# Mutating a nanobody against the chaperone TorD

An isoleucine in a loop near the C-terminus of the cytoplasmic chaperone TorD from Psychrobacter lay beneath several hydrophobic side chains of the starting nanobody. Beyond it, the loop continued through a phenylalanine and a proline-rich stretch. The structures and outcomes described here were computed, so they are plausible predictions that no experiment has checked.

Target sequence: MREIDKLLSPLEALQKAVETAGGQTELAKSIDPNQEKLKQQNIWNWLNRDKKTSAKWVVKVSQATGVSCHELRPDIFPEPANDPSNQQDLA

Starting nanobody: DVQLVESGGGLVQAGGSLGLSCAASGTIFEPLLVGWYRQAPGKQREMVATSPPGLSANYADSAKGRFTISRDNAKNTVYLQMNSLKPEDTAVYYCNYIFLDDDENILNYWGQGTQVTVSS

Backbone model:
Amino acid sequence: MREIDKLLSPLEALQKAVETAGGQTELAKSIDPNQEKLKQQNIWNWLNRDKKTSAKWVVKVSQATGVSCHELRPDIFPEPANDPSNQQDLA
Amino acid sequence: DVQLVESGGGLVQAGGSLGLSCAASGTIFEPLLVGWYRQAPGKQREMVATSPPGLSANYADSAKGRFTISRDNAKNTVYLQMNSLKPEDTAVYYCNYIFLDDDENILNYWGQGTQVTVSS
């Protein structure tokens, strides 16, 4: 059973995503290479001000890092109702 | 304001197939998550399938391999194709849309439900 005797907080999941990408700038570039809409400062604000990933960007953060949408924003993305083996791979 | 209109429910024999659809209308925002849930008599509502945009769909174990969720974003419609139906699939099926509005508020909408009955 993998759901998760210990769900990361939204902040901890975001920190994991930042670490996976190699830093705040690297995460921003992986999502928006031209950095016209998403910059390091935005991710700094998520980490330090909001304590969670922006709902607007959560899917793209998940795609870039493999940290699931459920881990990043459990308030939006509910866990599957059954067997953890039924979860899809992180993108 | 958003209205969800479900259709496609009905009576079908075991082993048969049925396609559900759910069209969203009104003030439409970009969906964060769409999905199908069901509730059988005397049971709690359970997830059947969810589809986050740009990521793989999630399926309940009971649906995996038999049901397929799909989306037509141009029509703001989500579908559930149900194959190899069993009597235990009998339930009211509900679509669910989660939107993000321009102010980044999370808006959660449910359909009225459509009955699916699978006879032996």
């Amino acid at each position: 059973m993998r759901e998760i005797d210990k769900l990361l907080s939204p902040l901890e999941a975001l920190q994991k995503a930042v670490e996976t990408a190699g830093g705040q700038t690297e995460l921003a570039k992986s999502i928006d290479p031209n950095q016209e809409k998403l910059k390091q400062q935005n991710i700094w604000n998520w980490l330090n001000r909001d304590k969670k990933t922006s709902a607007k960007w959560v899917v793209k953060v998940s795609q870039a890092t493999g940290v699931s949408c459920h881990e990043l924003r459990p308030d939006i993305f509910p866990e599957p109702a059954n067997d953890p083996s039924n979860q899809q791979d992180l993108a | 304001d958003v209205q969800l209109v479900e259709s496609g429910g009905g009576l079908v024999q075991a082993g048969g197939s049925l396609g559900l659809s759910c069209a969203a209308s009104g003030t439409i925002f970009e969906p964060l998550l769409v999905g199908w849930y069901r509730q059988a008599p005397g049971k709690q509502r359970e997830m059947v399938a969810t589809s986050p945009p740009g990521l793989s769909a999630n399926y309940a174990d009971s649906a995996k391999g038999r049901f397929t969720i799909s989306r037509d974003n141009a029509k703001n419609t989500v579908y559930l194709q149900m194959n190899s139906l069993k009597p235990e699939d009998t339930a009211v099926y509900y679509c669910n849309y989660i939107f993000l509005d321009d102010d980044e508020n999370i808006l959660n909408y449910w359909g009225q439900g459509t009955q699916v009955t699978v006879s032996s």

Numbering is sequential along each chain and follows no antibody scheme. Every mutation was made in the nanobody and compared with the current lead, the best design up to that point.

## Round 1: L33N

L33N was predicted to be advantageous and became the current lead. In CDR1, Leu33 had packed against the target's Phe77. Asn33 kept that contact and added a hydrogen bond to the backbone of the target's Ile76. An amide can satisfy an exposed peptide group, which leucine cannot, and this probably explained the gain.

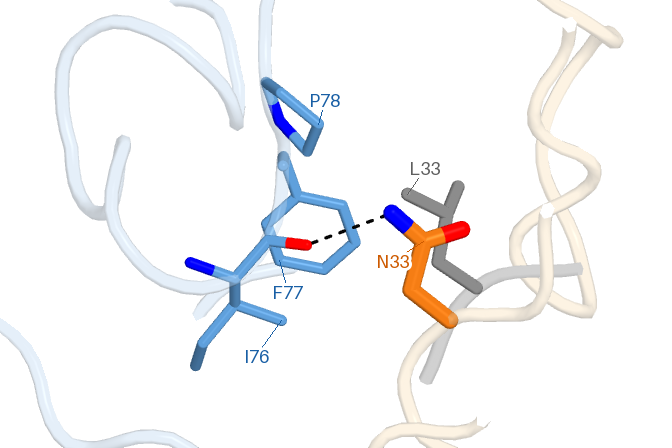
L33N beside the target's Ile76, Phe77 and Pro78, with the old side chain gray, the new one orange and target residues blue. These views use one predicted model apiece and draw its polar contacts as dashes; only those that persist from model to model count as bonds in the text.

## Round 2: I98Q

The calculation strongly disfavored I98Q. Ile98 in CDR3 had rested on the target's Ile76, whereas the glutamine variant had no reliable pose. A polar amide was presumably a poor partner for that hydrocarbon surface.

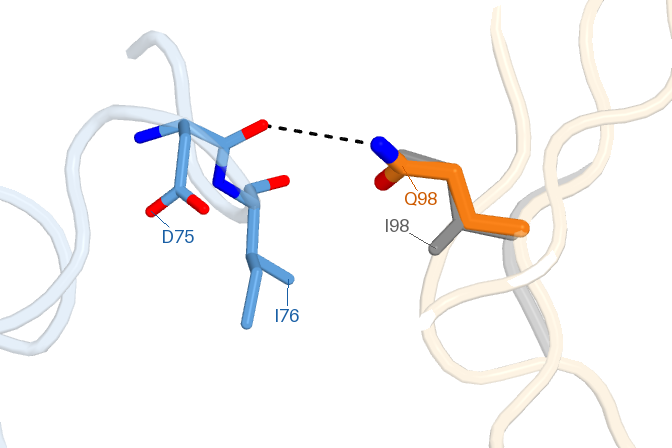
I98Q with the target's Asp75 and Ile76.

## Round 3: L100Y + I106T

L100Y + I106T came out behind in the prediction. In CDR3, Leu100 had packed on the target's Ala55 and Lys56, but tyrosine retained only Ala55. Ile106 had covered the target's Ala55 and Ile76, while threonine merely grazed Arg73 and Ile76. Both positions lost packing, so neither could be singled out.

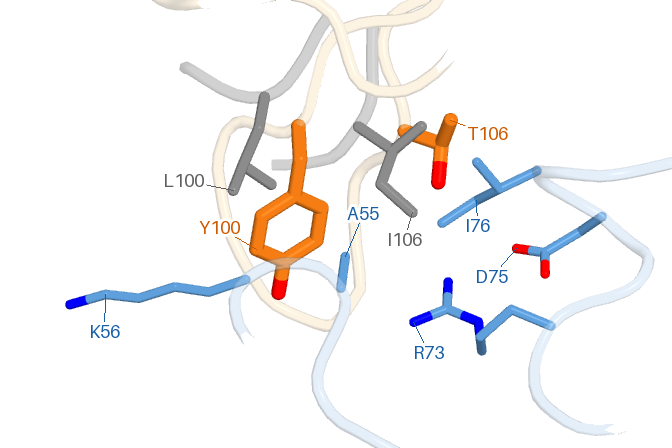
L100Y + I106T near the target's Ala55, Lys56, Arg73 and Ile76.

## Round 4: N33Y

Predicted affinity fell sharply with N33Y. Asn33 had bonded to the target's Ile76 backbone and packed on Phe77, but with tyrosine no convincing complex emerged. The ring was probably too large for a position so near the target's main chain.

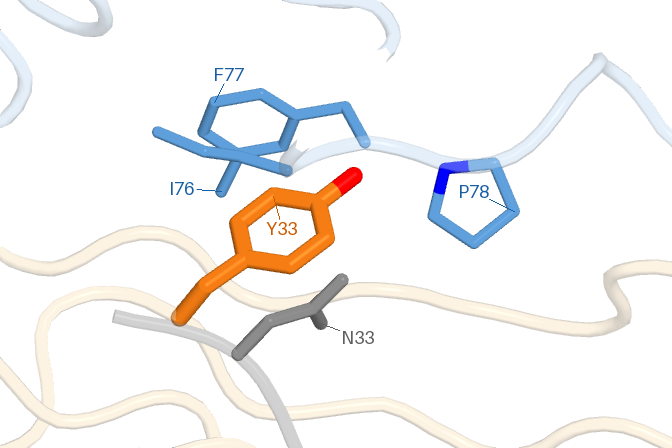
N33Y with the target's Ile76, Phe77 and Pro78.

## Round 5: S56F + N58D

S56F + N58D was predicted to be tolerated, leaving the current lead in place. In CDR2, neither serine nor phenylalanine at position 56 made lasting contact. Asn58 had packed on the target's Pro80, which aspartate only brushed. Elsewhere, the nanobody's Thr50 gained packing on the target's Pro78 and its Asp61 left Asn82, changes that may have offset each other.

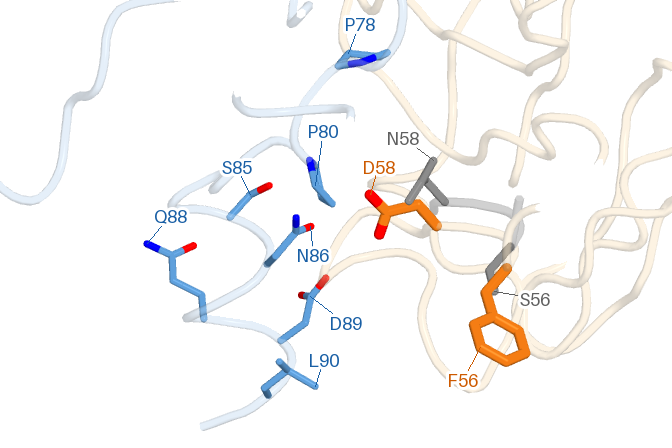
S56F + N58D with target residues including Pro78, Pro80 and Asn86.

## Round 6: L100F

L100F was predicted to be severely damaging. Leucine's packing on the target's Ala55 and Lys56 gave way to an uncertain pose. Together with the tyrosine variant, this suggested that a rigid ring fitted this helical surface poorly.

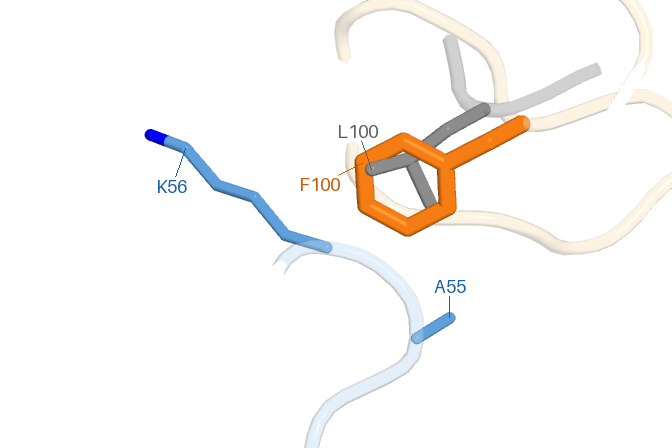
L100F with the target's Ala55 and Lys56.

## Round 7: Y59L

Y59L left predicted affinity about unchanged and was not kept. Tyr59 in CDR2 had scarcely reached the target's Pro80. In a shifted pose, leucine skimmed the target's Asn86, Gln87 and Gln88, while the nanobody's Met47 and Asp61 lost their packing on Pro80 and Asn82. These outer contacts appeared to matter little.

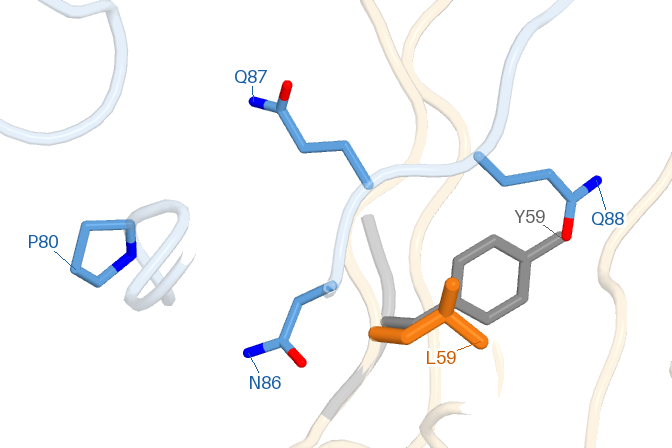
Y59L with the target's Pro80, Asn86, Gln87 and Gln88.

## Round 8: L55S

L55S was predicted to weaken binding. Leu55 in CDR2 had nestled against the target's Val59, Cys69 and Phe77. Serine held no steady contact, and the pose moved. It was probably too short and polar to cover this hydrophobic patch.

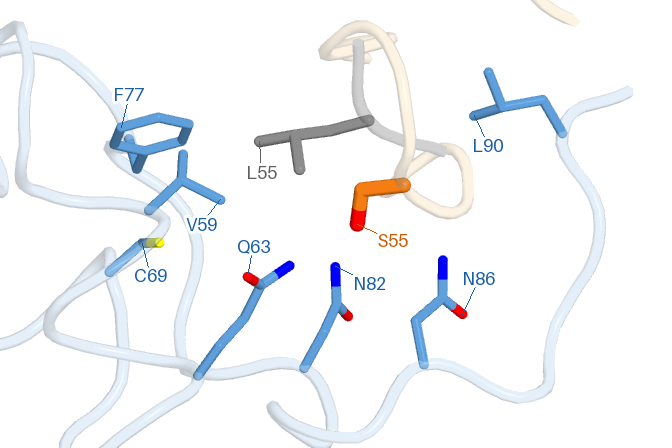
L55S with target residues including Val59, Cys69 and Phe77.

## Round 9: Y59M

The calculation neither favored nor disfavored Y59M, so tyrosine stayed. The pose shifted, replacing a glancing contact with the target's Pro80 by methionine packing on Asn86 and Gln88 and a main-chain hydrogen bond with Asn86. These additions brought no clear gain, perhaps because the target's tail was mobile.

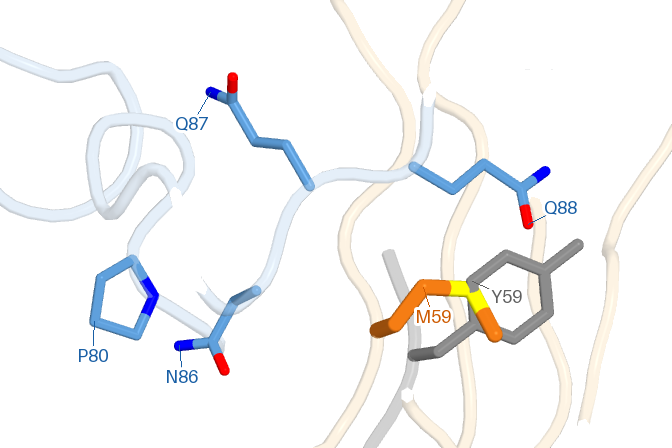
Y59M with the target's Pro80, Asn86, Gln87 and Gln88.

## Round 10: N33D

N33D came out far behind in the prediction, with no dependable pose. Aspartate resembles asparagine in shape but carries a negative charge and cannot normally donate a hydrogen bond. This suggested that Asn33 acted as a donor to the backbone carbonyl of the target's Ile76.

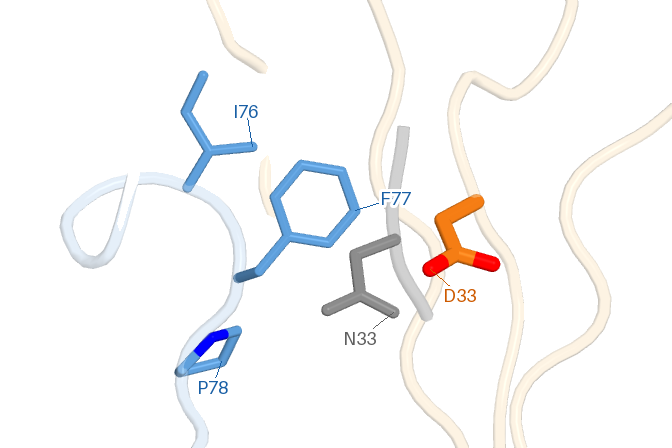
N33D with the target's Ile76, Phe77 and Pro78.

## Round 11: P52L + I98L

P52L + I98L was predicted to weaken binding greatly. Pro52 in CDR2 had packed on the target's Phe77, and Ile98 on its Ile76, but the double mutant could not be placed with confidence. Both replacements were hydrophobic, so altered shape or loop conformation was the likelier cause. Either mutation could have been responsible.

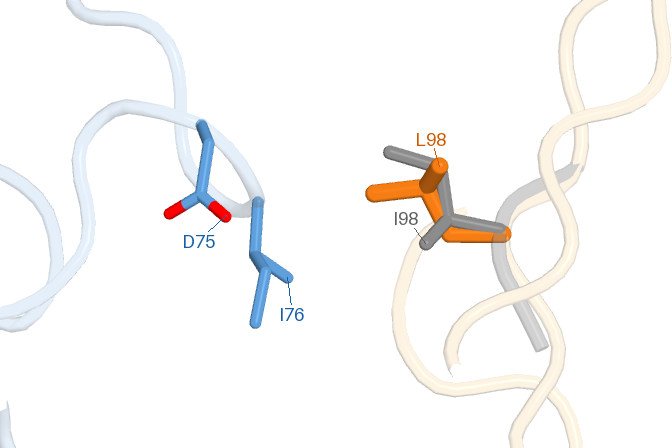
I98L laid onto the earlier design's pose, with the target's Asp75 and Ile76.

## Round 12: T50Q + G54K

Predicted affinity increased with T50Q + G54K, and both CDR2 mutations joined L33N in the current lead. Thr50 had only just met the target's Pro78, whereas the longer glutamine hydrogen-bonded to its backbone. Gly54 had grazed the target's Gln63, and lysine instead packed on Val59, which the nanobody's Leu55 vacated. The nanobody's Met47 also gained packing on Pro78. Either mutation, or both, could have supplied the benefit.

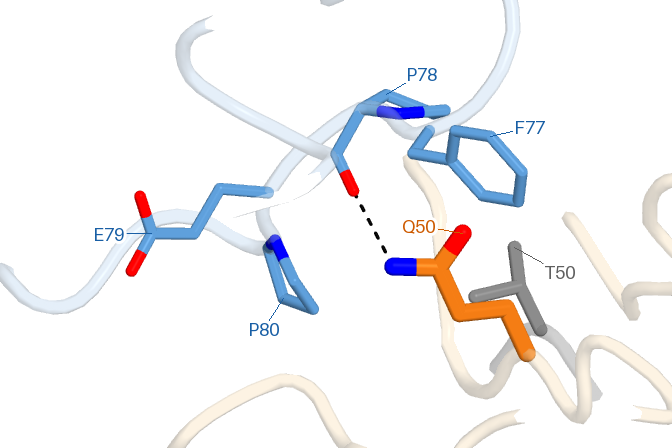
T50Q with the target's Phe77, Pro78, Glu79 and Pro80.

## Round 13: L32H

The prediction marked L32H as highly damaging. Leu32 in CDR1 had packed on the target's Ile76, and histidine yielded no trustworthy pose. Its flat, polar ring probably matched the aliphatic surface badly.

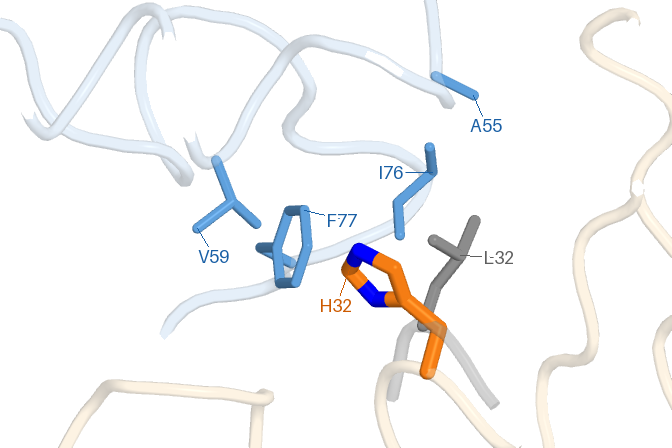
L32H laid onto the earlier design's pose, with the target's Ala55, Val59, Ile76 and Phe77.

## Round 14: I106V

I106V was favored by the calculation and was carried forward. Valine gave up isoleucine's contact with the target's Ala55 but stayed on Ile76. In the nanobody framework, Glu46 gained packing on the target's Ala81, and Met47 formed a main-chain hydrogen bond with it. The smaller, still nonpolar side chain may have let the nanobody settle more closely along the loop.

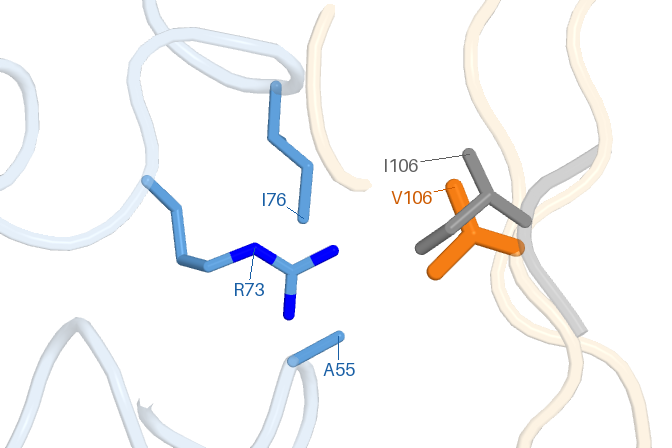
I106V with the target's Ala55, Arg73 and Ile76.

## Round 15: L32V

With L32V, predicted affinity decreased. Valine still packed on the target's Ile76, and the nanobody's Leu100 gained contact with Ala55, but the salt bridge between its Glu104 and the target's Lys56 disappeared. The shorter side chain may have altered how neighboring CDR3 sat.

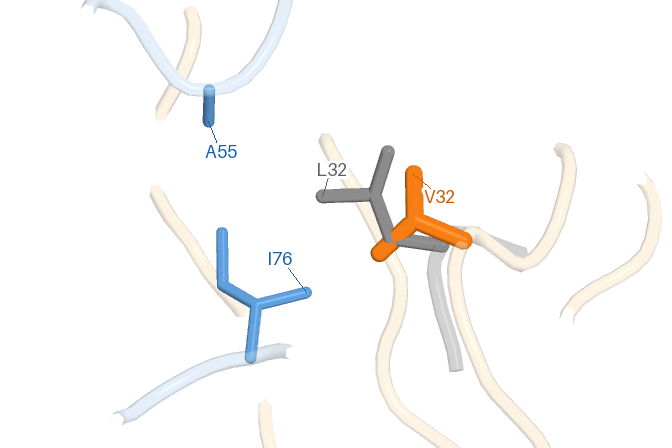
L32V with the target's Ala55 and Ile76.

## Round 16: N33T

N33T was strongly disfavored by the calculation. Threonine kept the packing on the target's Phe77 but lost the hydrogen bond to Ile76. The nanobody's Gln50 also lost its bond to the target's Pro78, and packing by its Lys54 and Leu55 rearranged. A short, branched side chain apparently could not reproduce asparagine's geometry.

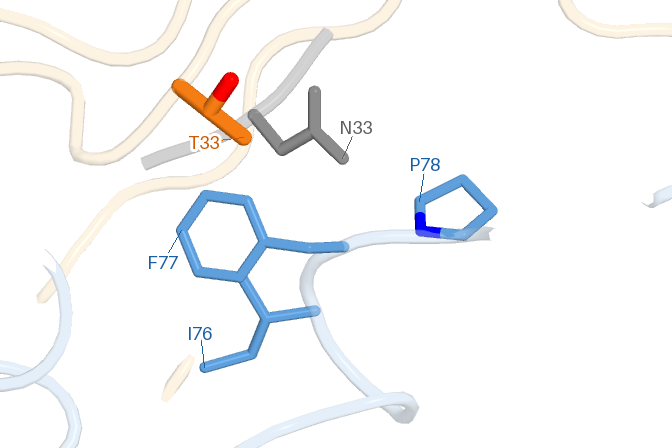
N33T with the target's Ile76, Phe77 and Pro78.

## Round 17: N33F

N33F was predicted to weaken binding drastically and, like tyrosine, produced no credible pose. Phenylalanine could not supply asparagine's side-chain bond to the target's Ile76, and its bulk probably crowded Phe77.

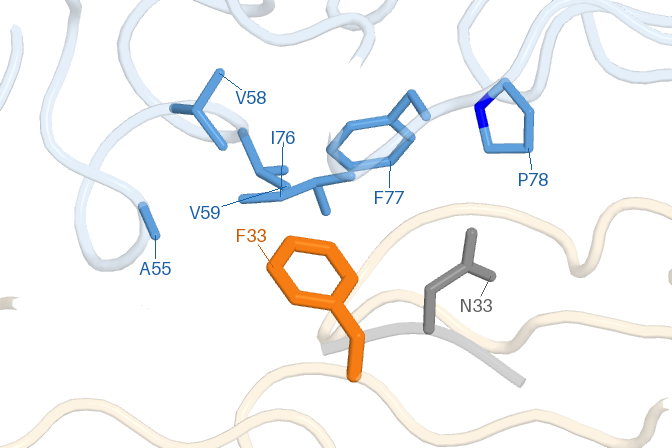
N33F with target residues including Val59, Ile76, Phe77 and Pro78.

## The design with L33N + T50Q + G54K + I106V

The best design was the one from round 14. It came out far ahead of the starting nanobody in the prediction, although confidence in its interface was only moderate.

Final nanobody: DVQLVESGGGLVQAGGSLGLSCAASGTIFEPLNVGWYRQAPGKQREMVAQSPPKLSANYADSAKGRFTISRDNAKNTVYLQMNSLKPEDTAVYYCNYIFLDDDENVLNYWGQGTQVTVSS

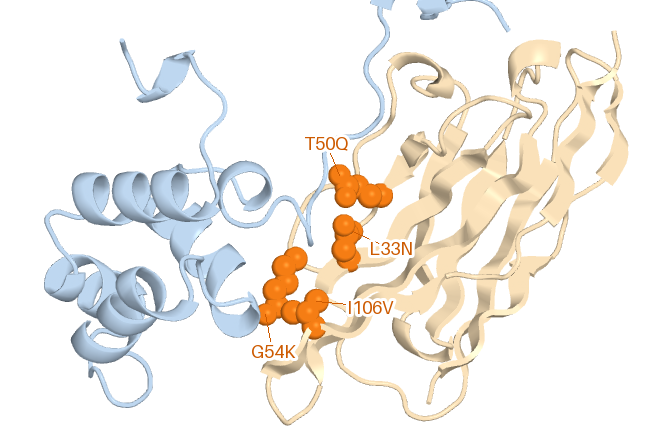
The final complex, with the target pale blue, the nanobody pale orange and the side chains that differ from the start as orange spheres.

## What the target asked of a binder

The predictions favored aliphatic side chains around the target's Ile76, supplied by the nanobody's Leu32, Ile98 and Val106. Size mattered, since valine improved on isoleucine at position 106 but fell behind leucine at 32. The target's Phe77 was covered by the nanobody's Asn33, Pro52 and Leu55, the last also reaching Cys69. The target's Lys56 was paired with Leu100 and the acidic Glu104.

Along the target's loop backbone, the calculation preferred amides. Asn33, bonded to Ile76, outperformed every alternative tried. Gln50 bonded to Pro78, though its benefit was never separated from that of Lys54 on the target's Val59. The nanobody's Met47 and Asp61 extended the interface through main-chain bonds to Ala81, while changes at positions 56, 58 and 59 made little difference.

The predictions argued against aromatic rings at nanobody positions 32, 33 and 100, against aspartate or threonine at 33, and against polar replacements for the hydrophobic residues at 55 and 98.